Q: What is the target, and where does the binder sit?

A: It is a transposase IS200-like domain-containing protein from Prolixibacteraceae, possibly just one domain. The binder, an antibody Fv, faces a largely helical patch of acidic and aromatic residues. Every structure, and every gain, loss or tie, is a computational estimate rather than a measurement.

Q: Here is the target: MQEIEPLTYGRYYHIYSHGVGNRDLFRETDNYDYFLDLYDKHISPIAETYAWVLMKNHFHLLVRIRNVDECLNLTGFENLSGLKPLHQHFSNLFNAYTKAFNKYYETRGSLFERPFKRKRIHHKAYFKSIVLYIHNNPVHPVK

And the starting Fv: VH: EVQLQQSGAEVVRSGASVKLSCTASGFSVSSVRTHWVKQRPEKGLEWIGWIRPRFPPIYVPKFQGKATMTADTSSNTAYLQLSSLTSEDTAVYYCNALMYDELKPYSYWGQGTLVTVSA VL: DIVMTQSQKFMSTSVGDRVSITCKASQNIGVDLAWYQQKPGQSPKLMIYSATKRETGVPDRFTGSGSGTDFTLTISNMQSEDLADYFCQQRYNIIMTFGAGTKLELK

Predicted structure:
Amino acid sequence: MQEIEPLTYGRYYHIYSHGVGNRDLFRETDNYDYFLDLYDKHISPIAETYAWVLMKNHFHLLVRIRNVDECLNLTGFENLSGLKPLHQHFSNLFNAYTKAFNKYYETRGSLFERPFKRKRIHHKAYFKSIVLYIHNNPVHPVK
Amino acid sequence: EVQLQQSGAEVVRSGASVKLSCTASGFSVSSVRTHWVKQRPEKGLEWIGWIRPRFPPIYVPKFQGKATMTADTSSNTAYLQLSSLTSEDTAVYYCNALMYDELKPYSYWGQGTLVTVSA
Amino acid sequence: DIVMTQSQKFMSTSVGDRVSITCKASQNIGVDLAWYQQKPGQSPKLMIYSATKRETGVPDRFTGSGSGTDFTLTISNMQSEDLADYFCQQRYNIIMTFGAGTKLELK
Repeated sequence: MQEIEPLTYGRYYHIYSHGVGNRDLFRETDNYDYFLDLYDKHISPIAETYAWVLMKNHFHLLVRIRNVDECLNLTGFENLSGLKPLHQHFSNLFNAYTKAFNKYYETRGSLFERPFKRKRIHHKAYFKSIVLYIHNNPVHPVK
Repeated sequence: EVQLQQSGAEVVRSGASVKLSCTASGFSVSSVRTHWVKQRPEKGLEWIGWIRPRFPPIYVPKFQGKATMTADTSSNTAYLQLSSLTSEDTAVYYCNALMYDELKPYSYWGQGTLVTVSA
Repeated sequence: DIVMTQSQKFMSTSVGDRVSITCKASQNIGVDLAWYQQKPGQSPKLMIYSATKRETGVPDRFTGSGSGTDFTLTISNMQSEDLADYFCQQRYNIIMTFGAGTKLELK
């Protein structure tokens, strides 16, 4: 069993995942738009997004997890005891989108591969390579 | 009630700049993408781009350098600034927001702002 | 850029008629096509999204069809309030484009 990279305040991450069995996460342009709305609701309070690409069956994000004080200010909690674990914010995003997707298309089951992939960025060169990868990936024309 | 209210008509000199506003009611500009659209009678509708405060704005290449989109969450207002105006910039400019009830879109448009560029 | 072509600039029609407005994309855009209605002095109004889906409040007489490159907006039992300009828009590319429009006029 491969150990999961922990999310830590103040650190930079490449976050990515695929649909279960490589199924499409996004079937039409409004799916991407709604996912971004949910992303801004669930993730933006705890992370700054530097680059992103959403593809039909996978996504890539380049983010910095915000410092503790930033997170408390943006979420309105007085201390860490009120803030969910960082990974739970991503799980809540995926769960909310999956429920809406399944309801809309009358499908069932998991949509995102679990656990979602995250790789901590330690070096400027790797950061730049992820930016280039995201910008050079074949992209759905929306987002 | 959801509404987008745009600033009034502008008559401006060639070479000058103008800043148009689009004020939201019933929702926050920080929770949507605000699109800007240009309309000229014989040229139809042209999409300029969109802005959402926590994301980098997206511009059509033709409008990069011409248009600058900003937003002010405290006044709940999105802005479109047009620079180095020419007669080709004479048009009606609309703001548009798409809101979602899950995957169902709802499209809201401002009433439009006429910009007239004089010689 | 994806070019959206509405071959008819004007269409003459009568109340009660069945009217079909066409839109052709220069490449396959799947179902990422919207239809807008614009009346004189008004802003555009979204009628159809995802090629075939009616926006909330749009009457059943408006039907979108097609996928890929060829799309049609059909108005069955045309009403006087349906006289307007109709534009298609592709939303497939991050750079969205509109058709030139089709104006419905009374015979």

How are residues named?

A: H: marks the heavy chain, L: the light, and unprefixed residues are the target's. Numbering runs sequentially along each chain. Each round mutates the best design so far, called the reference.

Q: Is it correct that leucine in place of H:Arg52, with aspartate in place of L:Arg91, outperforms the starting design?

A: Incorrect; it is predicted to underperform badly. H:Arg52 forms salt bridges with Asp37 and Asp40, whereas leucine only rests against Asp40. L:Arg91 pairs with Asp30 and Asp33, whereas aspartate puts negative charge beside Asp30. Both mutations plausibly spoil the charge match with this acidic surface.

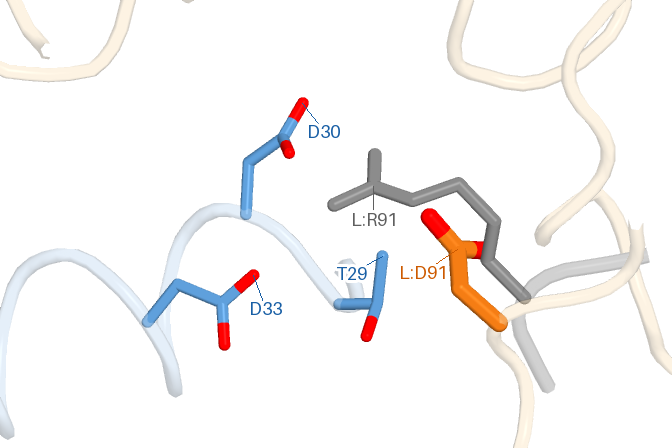
Aspartate in place of L:Arg91 near Thr29, Asp30 and Asp33, with the old side chain gray, the new orange and target residues blue. Only one of the repeated predictions is pictured each time, with dashes for its possible hydrogen bonds; some don't hold up in repeat predictions, and the text doesn't count them.

Q: Briefly: asparagine in place of H:Pro105, glycine in place of L:Ser50, and binding?

A: Greatly impaired, by prediction. The proline only grazes Asp30, and the serine hydrogen-bonds to Glu28. The variant has no reliable modelled placement, so contacts cannot explain the loss.

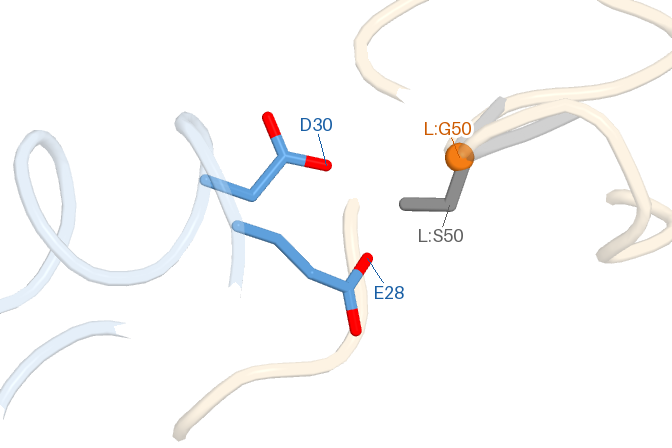
Glycine in place of L:Ser50, with Glu28 and Asp30.

Q: Keep, cut or indifferent: serine in place of H:Arg52, tyrosine in place of H:Arg54, arginine in place of H:Pro105 and valine in place of L:Ile94?

A: Cut; predicted binding worsens. The original arginines' salt bridges to Asp37 and Asp40 give way to a serine hydrogen bond with Asp40 and tyrosine packing on Ser44 and Leu74. H:Arg105 pairs with Asp30, and L:Val94 meets Pro141 instead of Lys143, apparently without compensating.

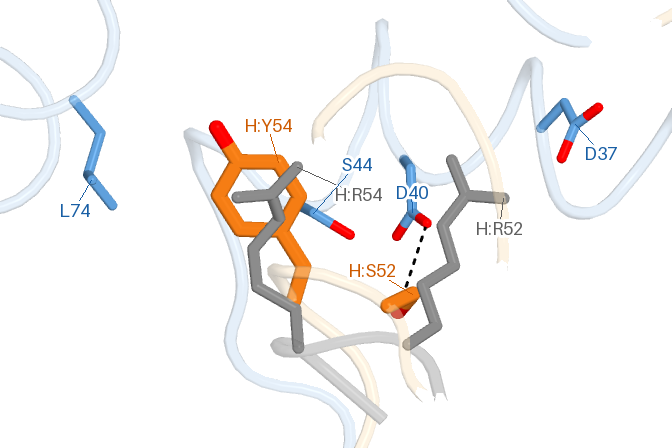
Tyrosine in place of H:Arg54 and serine in place of H:Arg52, with Asp37, Asp40, Ser44 and Leu74.

Q: With isoleucine in place of L:Val31, glycines in place of L:Asp32 and L:Asn93, and methionine in place of L:Ile94, is binding tightened or loosened?

A: Tightened, by the look of the prediction, so this becomes the reference. The pose shifts. L:Ile31 still lies against Glu28, and L:Gly32 gives up the aspartate's hydrogen bond to Thr29, but L:Gly93 trades contact with Pro141 for a backbone bond to Thr29. Position 94 leaves Lys143 for Tyr32 and Trp52, and the heavy chain also reaches Trp52. Covering these rings and removing an acid near Glu28 may both help, though no mutation is isolated.

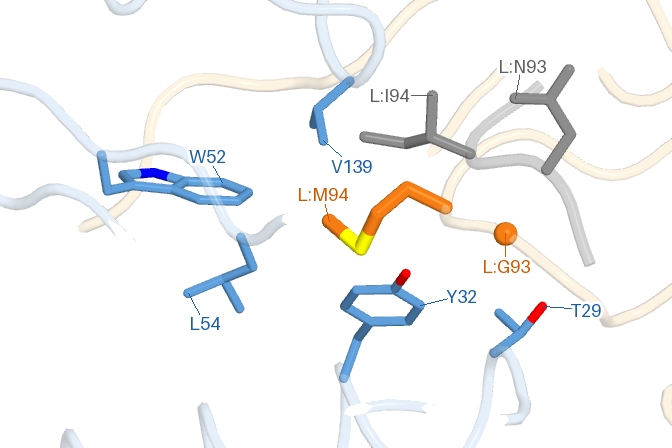
Methionine in place of L:Ile94 and glycine in place of L:Asn93 near Thr29, Tyr32 and Trp52, with the old binder laid onto the new pose.

Q: What do lysine in place of H:Arg33, leucine in place of H:Ile58, and methionines in place of H:Tyr59 and L:Tyr92 do to affinity?

A: They leave predicted affinity about level, so the reference stays. Lysine preserves the salt bridge to Asp33, and H:59 has no lasting contact either way. H:Leu58 loses packing on Trp52 and Val139, while L:Met92 loses the hold on Thr29 and Lys56. The contacts don't explain why this costs so little.

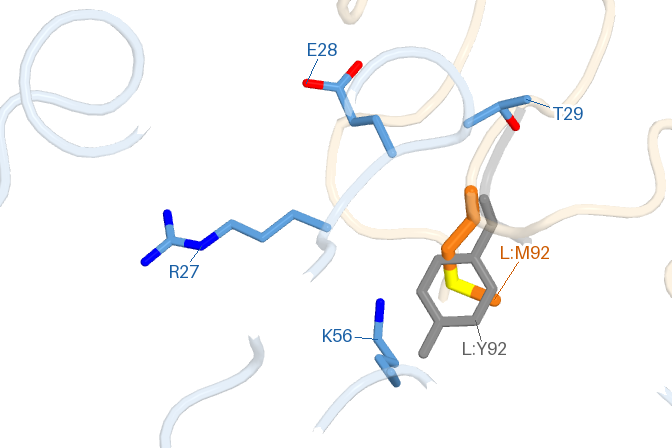
Methionine in place of L:Tyr92, with Arg27, Glu28, Thr29 and Lys56.

Q: Does aspartate in place of H:Phe55, with isoleucine in place of H:Glu102, outperform the reference?

A: No; computed performance is on par. Phenylalanine's packing on Leu36, Tyr39, Asp40 and Trp52 disappears. Isoleucine touches Ala100 and Lys103 but cannot keep glutamate's salt bridge to the lysine. New contacts, including H:Arg33 pairing with Asp37, may offset this.

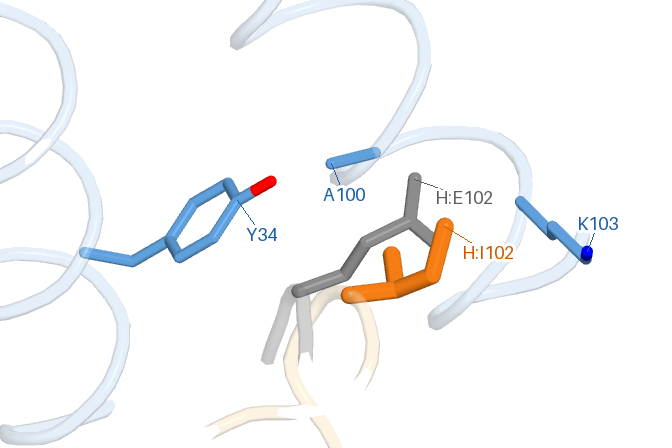
Isoleucine in place of H:Glu102, with Tyr34, Ala100 and Lys103.

Q: Briefly: serine in place of H:Arg33, lysine in place of L:Ile31, tyrosine in place of L:Ser50 and isoleucine in place of L:Met94?

A: No clear predicted effect. H:Ser33 replaces the Asp33 salt bridge with a hydrogen bond, and L:Lys31 lets go of Glu28. L:Tyr50 exchanges hydrogen bonds to Glu28 and Tyr104 for packing on Glu28 and Tyr105. L:Ile94 still covers Tyr32 and Trp52, suggesting either hydrophobic side chain serves in this pose.

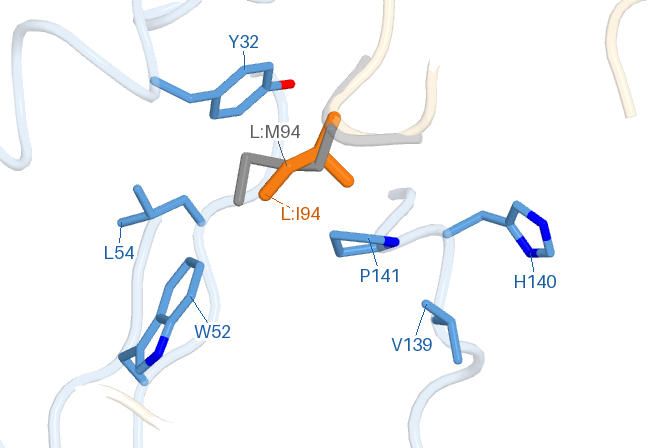
Isoleucine in place of L:Met94, with Tyr32, Trp52 and Leu54.

Q: Your call on alanine in place of H:Arg33 and tyrosine in place of H:Ile58?

A: Keep; predicted binding improves, and the mutations join the reference. Alanine surrenders the Asp33 salt bridge, while H:Arg52 gains a bond to that residue's backbone and releases Asp40. H:Tyr58 loses isoleucine's contact with Val139 but stays on Trp52. Less crowding between arginines, or favorable aromatic packing, could explain the gain.

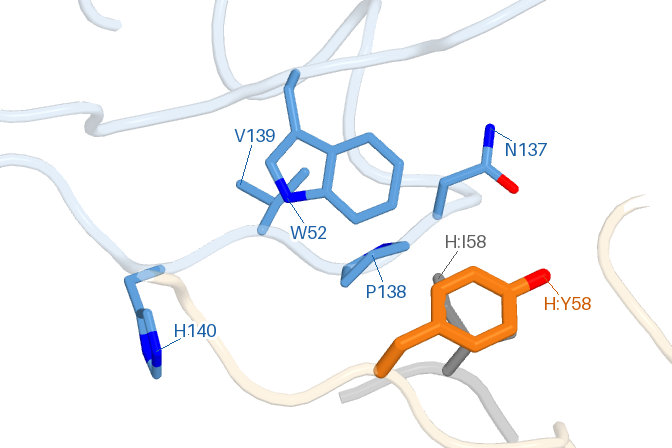
Tyrosine in place of H:Ile58, with Trp52 and Val139.

Q: Tightened or loosened with tyrosine in place of H:Val32, glycine in place of H:Leu103, arginine in place of L:Gly32 and phenylalanine in place of L:Ser50?

A: Much loosened, as modelled. H:Leu103 nestles among Asn31, Tyr34, Ala100 and Tyr104; glycine vacates that space, a likely cost. L:Phe50 packs against Glu28 and Tyr104 without serine's hydrogen bonds, and H:Tyr32 finds no stable partner. A new salt bridge from L:Arg32 to Glu28 does not rescue the design.

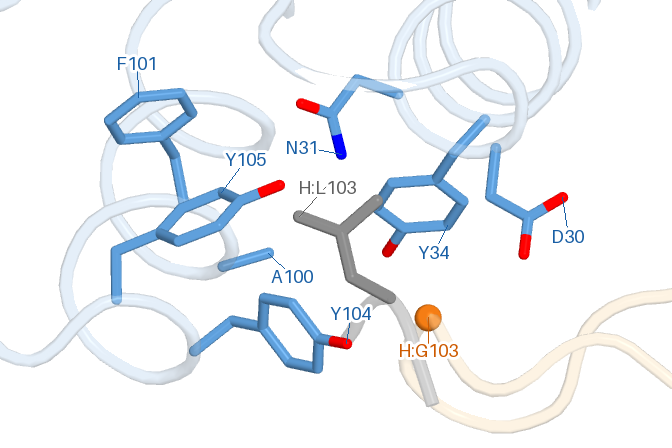
Glycine in place of H:Leu103, with Asn31, Tyr34, Ala100 and Tyr104.

Q: What do glycine in place of H:Tyr100 and aspartate in place of L:Tyr49 do to affinity?

A: They reduce predicted affinity sharply. H:Tyr100 packs against Asp30, Asp33 and Tyr34 and hydrogen-bonds to the aspartates; glycine does none of this. L:Asp49 trades packing on Tyr104 for a hydrogen bond but brings like charge near Glu28 and Asp30. Lost packing and repulsion could each contribute.

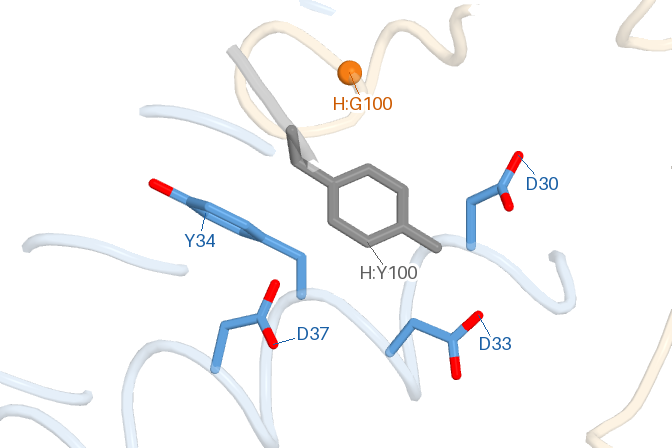
Glycine in place of H:Tyr100, with Asp30, Asp33 and Tyr34.

Q: Is it correct that asparagine in place of H:Tyr100, with isoleucine in place of H:Glu102, beats the reference?

A: Incorrect; it is expected to underperform. Asparagine only brushes the surface tyrosine covers, and isoleucine keeps Ala100 but drops the Lys103 salt bridge. That isoleucine appears in an earlier tie, so suspicion leans toward the missing ring.

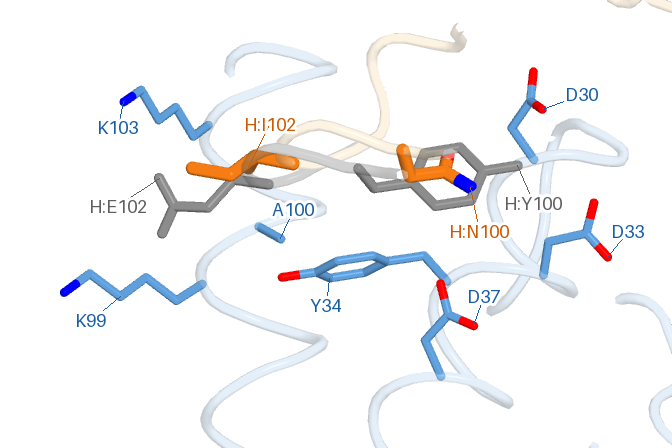
Asparagine in place of H:Tyr100 and isoleucine in place of H:Glu102, with Asp30, Asp33, Tyr34, Ala100 and Lys103.

Q: Briefly: methionine in place of H:Leu103, lysine in place of L:Arg91?

A: No appreciable effect on computed binding. Methionine retains leucine's partners and also reaches Tyr97 and Phe101. Lysine preserves the Asp30 salt bridge and backbone bonds to Thr29. Conserving the chemistry seems sufficient.

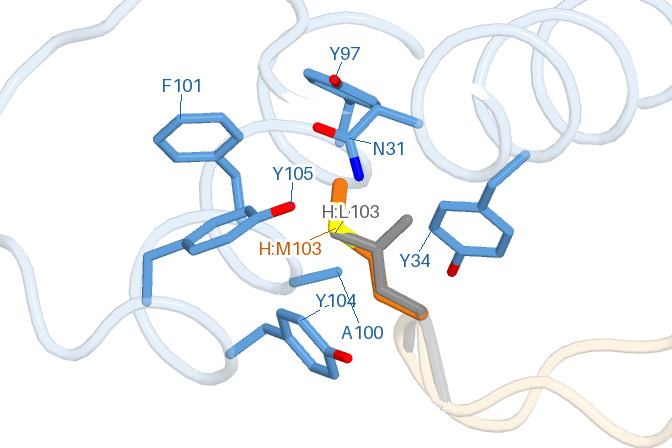
Methionine in place of H:Leu103, with Asn31, Tyr34, Tyr97, Ala100, Phe101 and Tyr104.

Q: Keep or cut histidine in place of H:Val32, with lysine in place of L:Arg91?

A: Indifferent; predicted binding is flat. Histidine hydrogen-bonds to Asp37, which valine merely skims, yet brings no evident gain. Lysine again takes over arginine's role at Thr29 and Asp30.

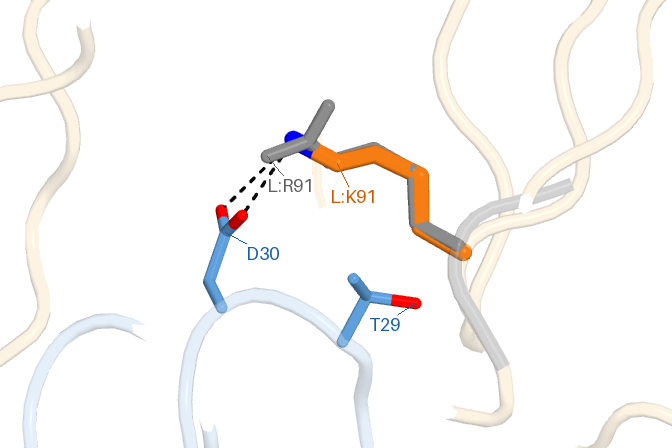
Lysine in place of L:Arg91, with Thr29 and Asp30.

Q: Tightened or loosened with valine in place of H:Leu98 and phenylalanine in place of H:Tyr100?

A: Seemingly neither, in the model. Valine loses only glancing contacts. Phenylalanine keeps the packing on Asp30, Asp33 and Tyr34 without tyrosine's hydrogen bonds, while H:His35 picks up a bond to Asp33. The ring appears to matter more than its hydroxyl.

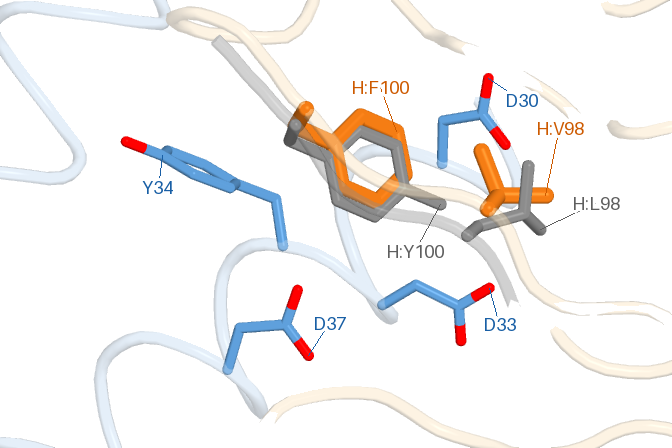
Phenylalanine in place of H:Tyr100 and valine in place of H:Leu98, with Asp30, Asp33, Tyr34 and Asp37.

Q: What happens to affinity with tryptophan in place of H:Ser30, serine in place of H:Arg52, leucine in place of H:Tyr100 and asparagine in place of L:Arg91?

A: It falls steeply in the prediction. H:Ser52 abandons the salt bridges to Asp33 and Asp37, and L:Asn91 holds Thr29 but loses the pairing with Asp30. H:Leu100 keeps tyrosine's packing partners without its hydrogen bonds, and H:Trp30 loses serine's faint touch on Asp40. Removing positive charge is a likely cause.

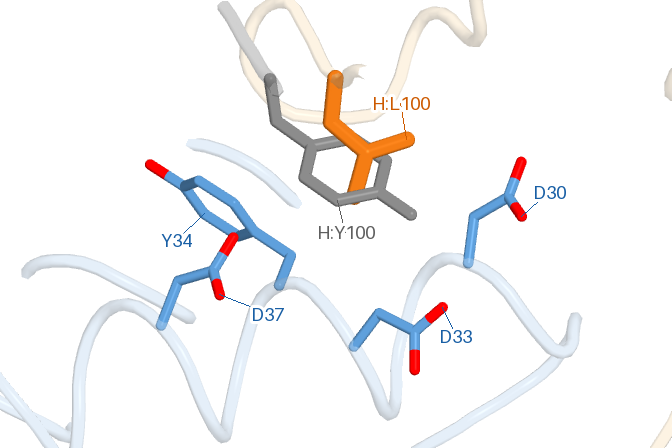
Leucine in place of H:Tyr100, with Asp30, Asp33 and Tyr34.

Q: Does serine in place of H:Arg52, with arginine in place of L:Tyr92, outperform the reference?

A: No; it is predicted to underperform. Serine again leaves Asp33 and Asp37. L:Arg92 pairs with Asp24 and bonds to the backbone of Phe26 and Arg27, but loses the Thr29 bond and places positive charge beside Lys56, where tyrosine packs. Charge added here apparently cannot replace H:Arg52.

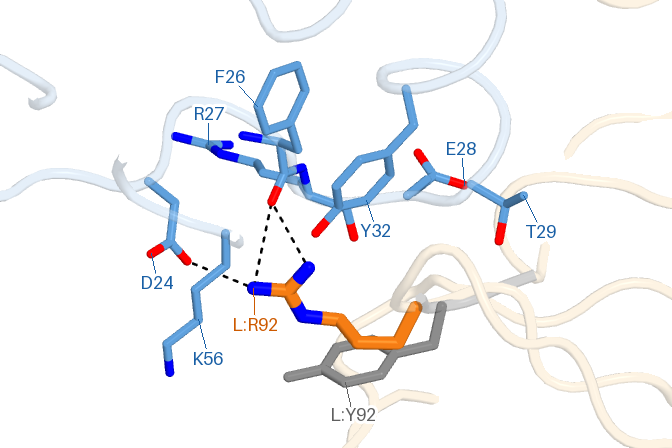
Arginine in place of L:Tyr92, with Asp24, Phe26, Arg27, Thr29 and Lys56.

Q: Which design is best overall?

A: The round-eight reference, with a confidently modelled interface and better predicted binding than the start. It carries H:Ala33, H:Tyr58, L:Ile31, L:Gly32, L:Gly93 and L:Met94.

Its sequence is: VH: EVQLQQSGAEVVRSGASVKLSCTASGFSVSSVATHWVKQRPEKGLEWIGWIRPRFPPYYVPKFQGKATMTADTSSNTAYLQLSSLTSEDTAVYYCNALMYDELKPYSYWGQGTLVTVSA VL: DIVMTQSQKFMSTSVGDRVSITCKASQNIGIGLAWYQQKPGQSPKLMIYSATKRETGVPDRFTGSGSGTDFTLTISNMQSEDLADYFCQQRYGMIMTFGAGTKLELK

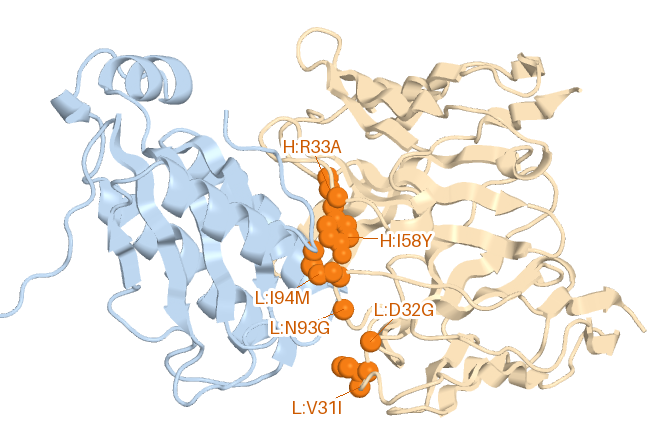
The whole final complex, with the target pale blue, the binder pale orange and side chains differing from the start as orange spheres.

Q: What does this target want from a binder?

A: The predictions favor well-placed positive charge: arginine at H:52 for Asp33 and Asp37, and arginine or lysine at L:91 for Asp30. H:33 can do without it. They also favor an aromatic ring at H:100, leucine or methionine at H:103 against Tyr34 and Tyr104, hydrophobic cover for Trp52 from H:58 and L:94, and light-chain backbone bonds to Thr29. Since mutations come in groups, each assignment is an inference. The predictions argue against replacing H:Arg52, shrinking H:100 or H:103, and putting acidic side chains near Glu28 and Asp30.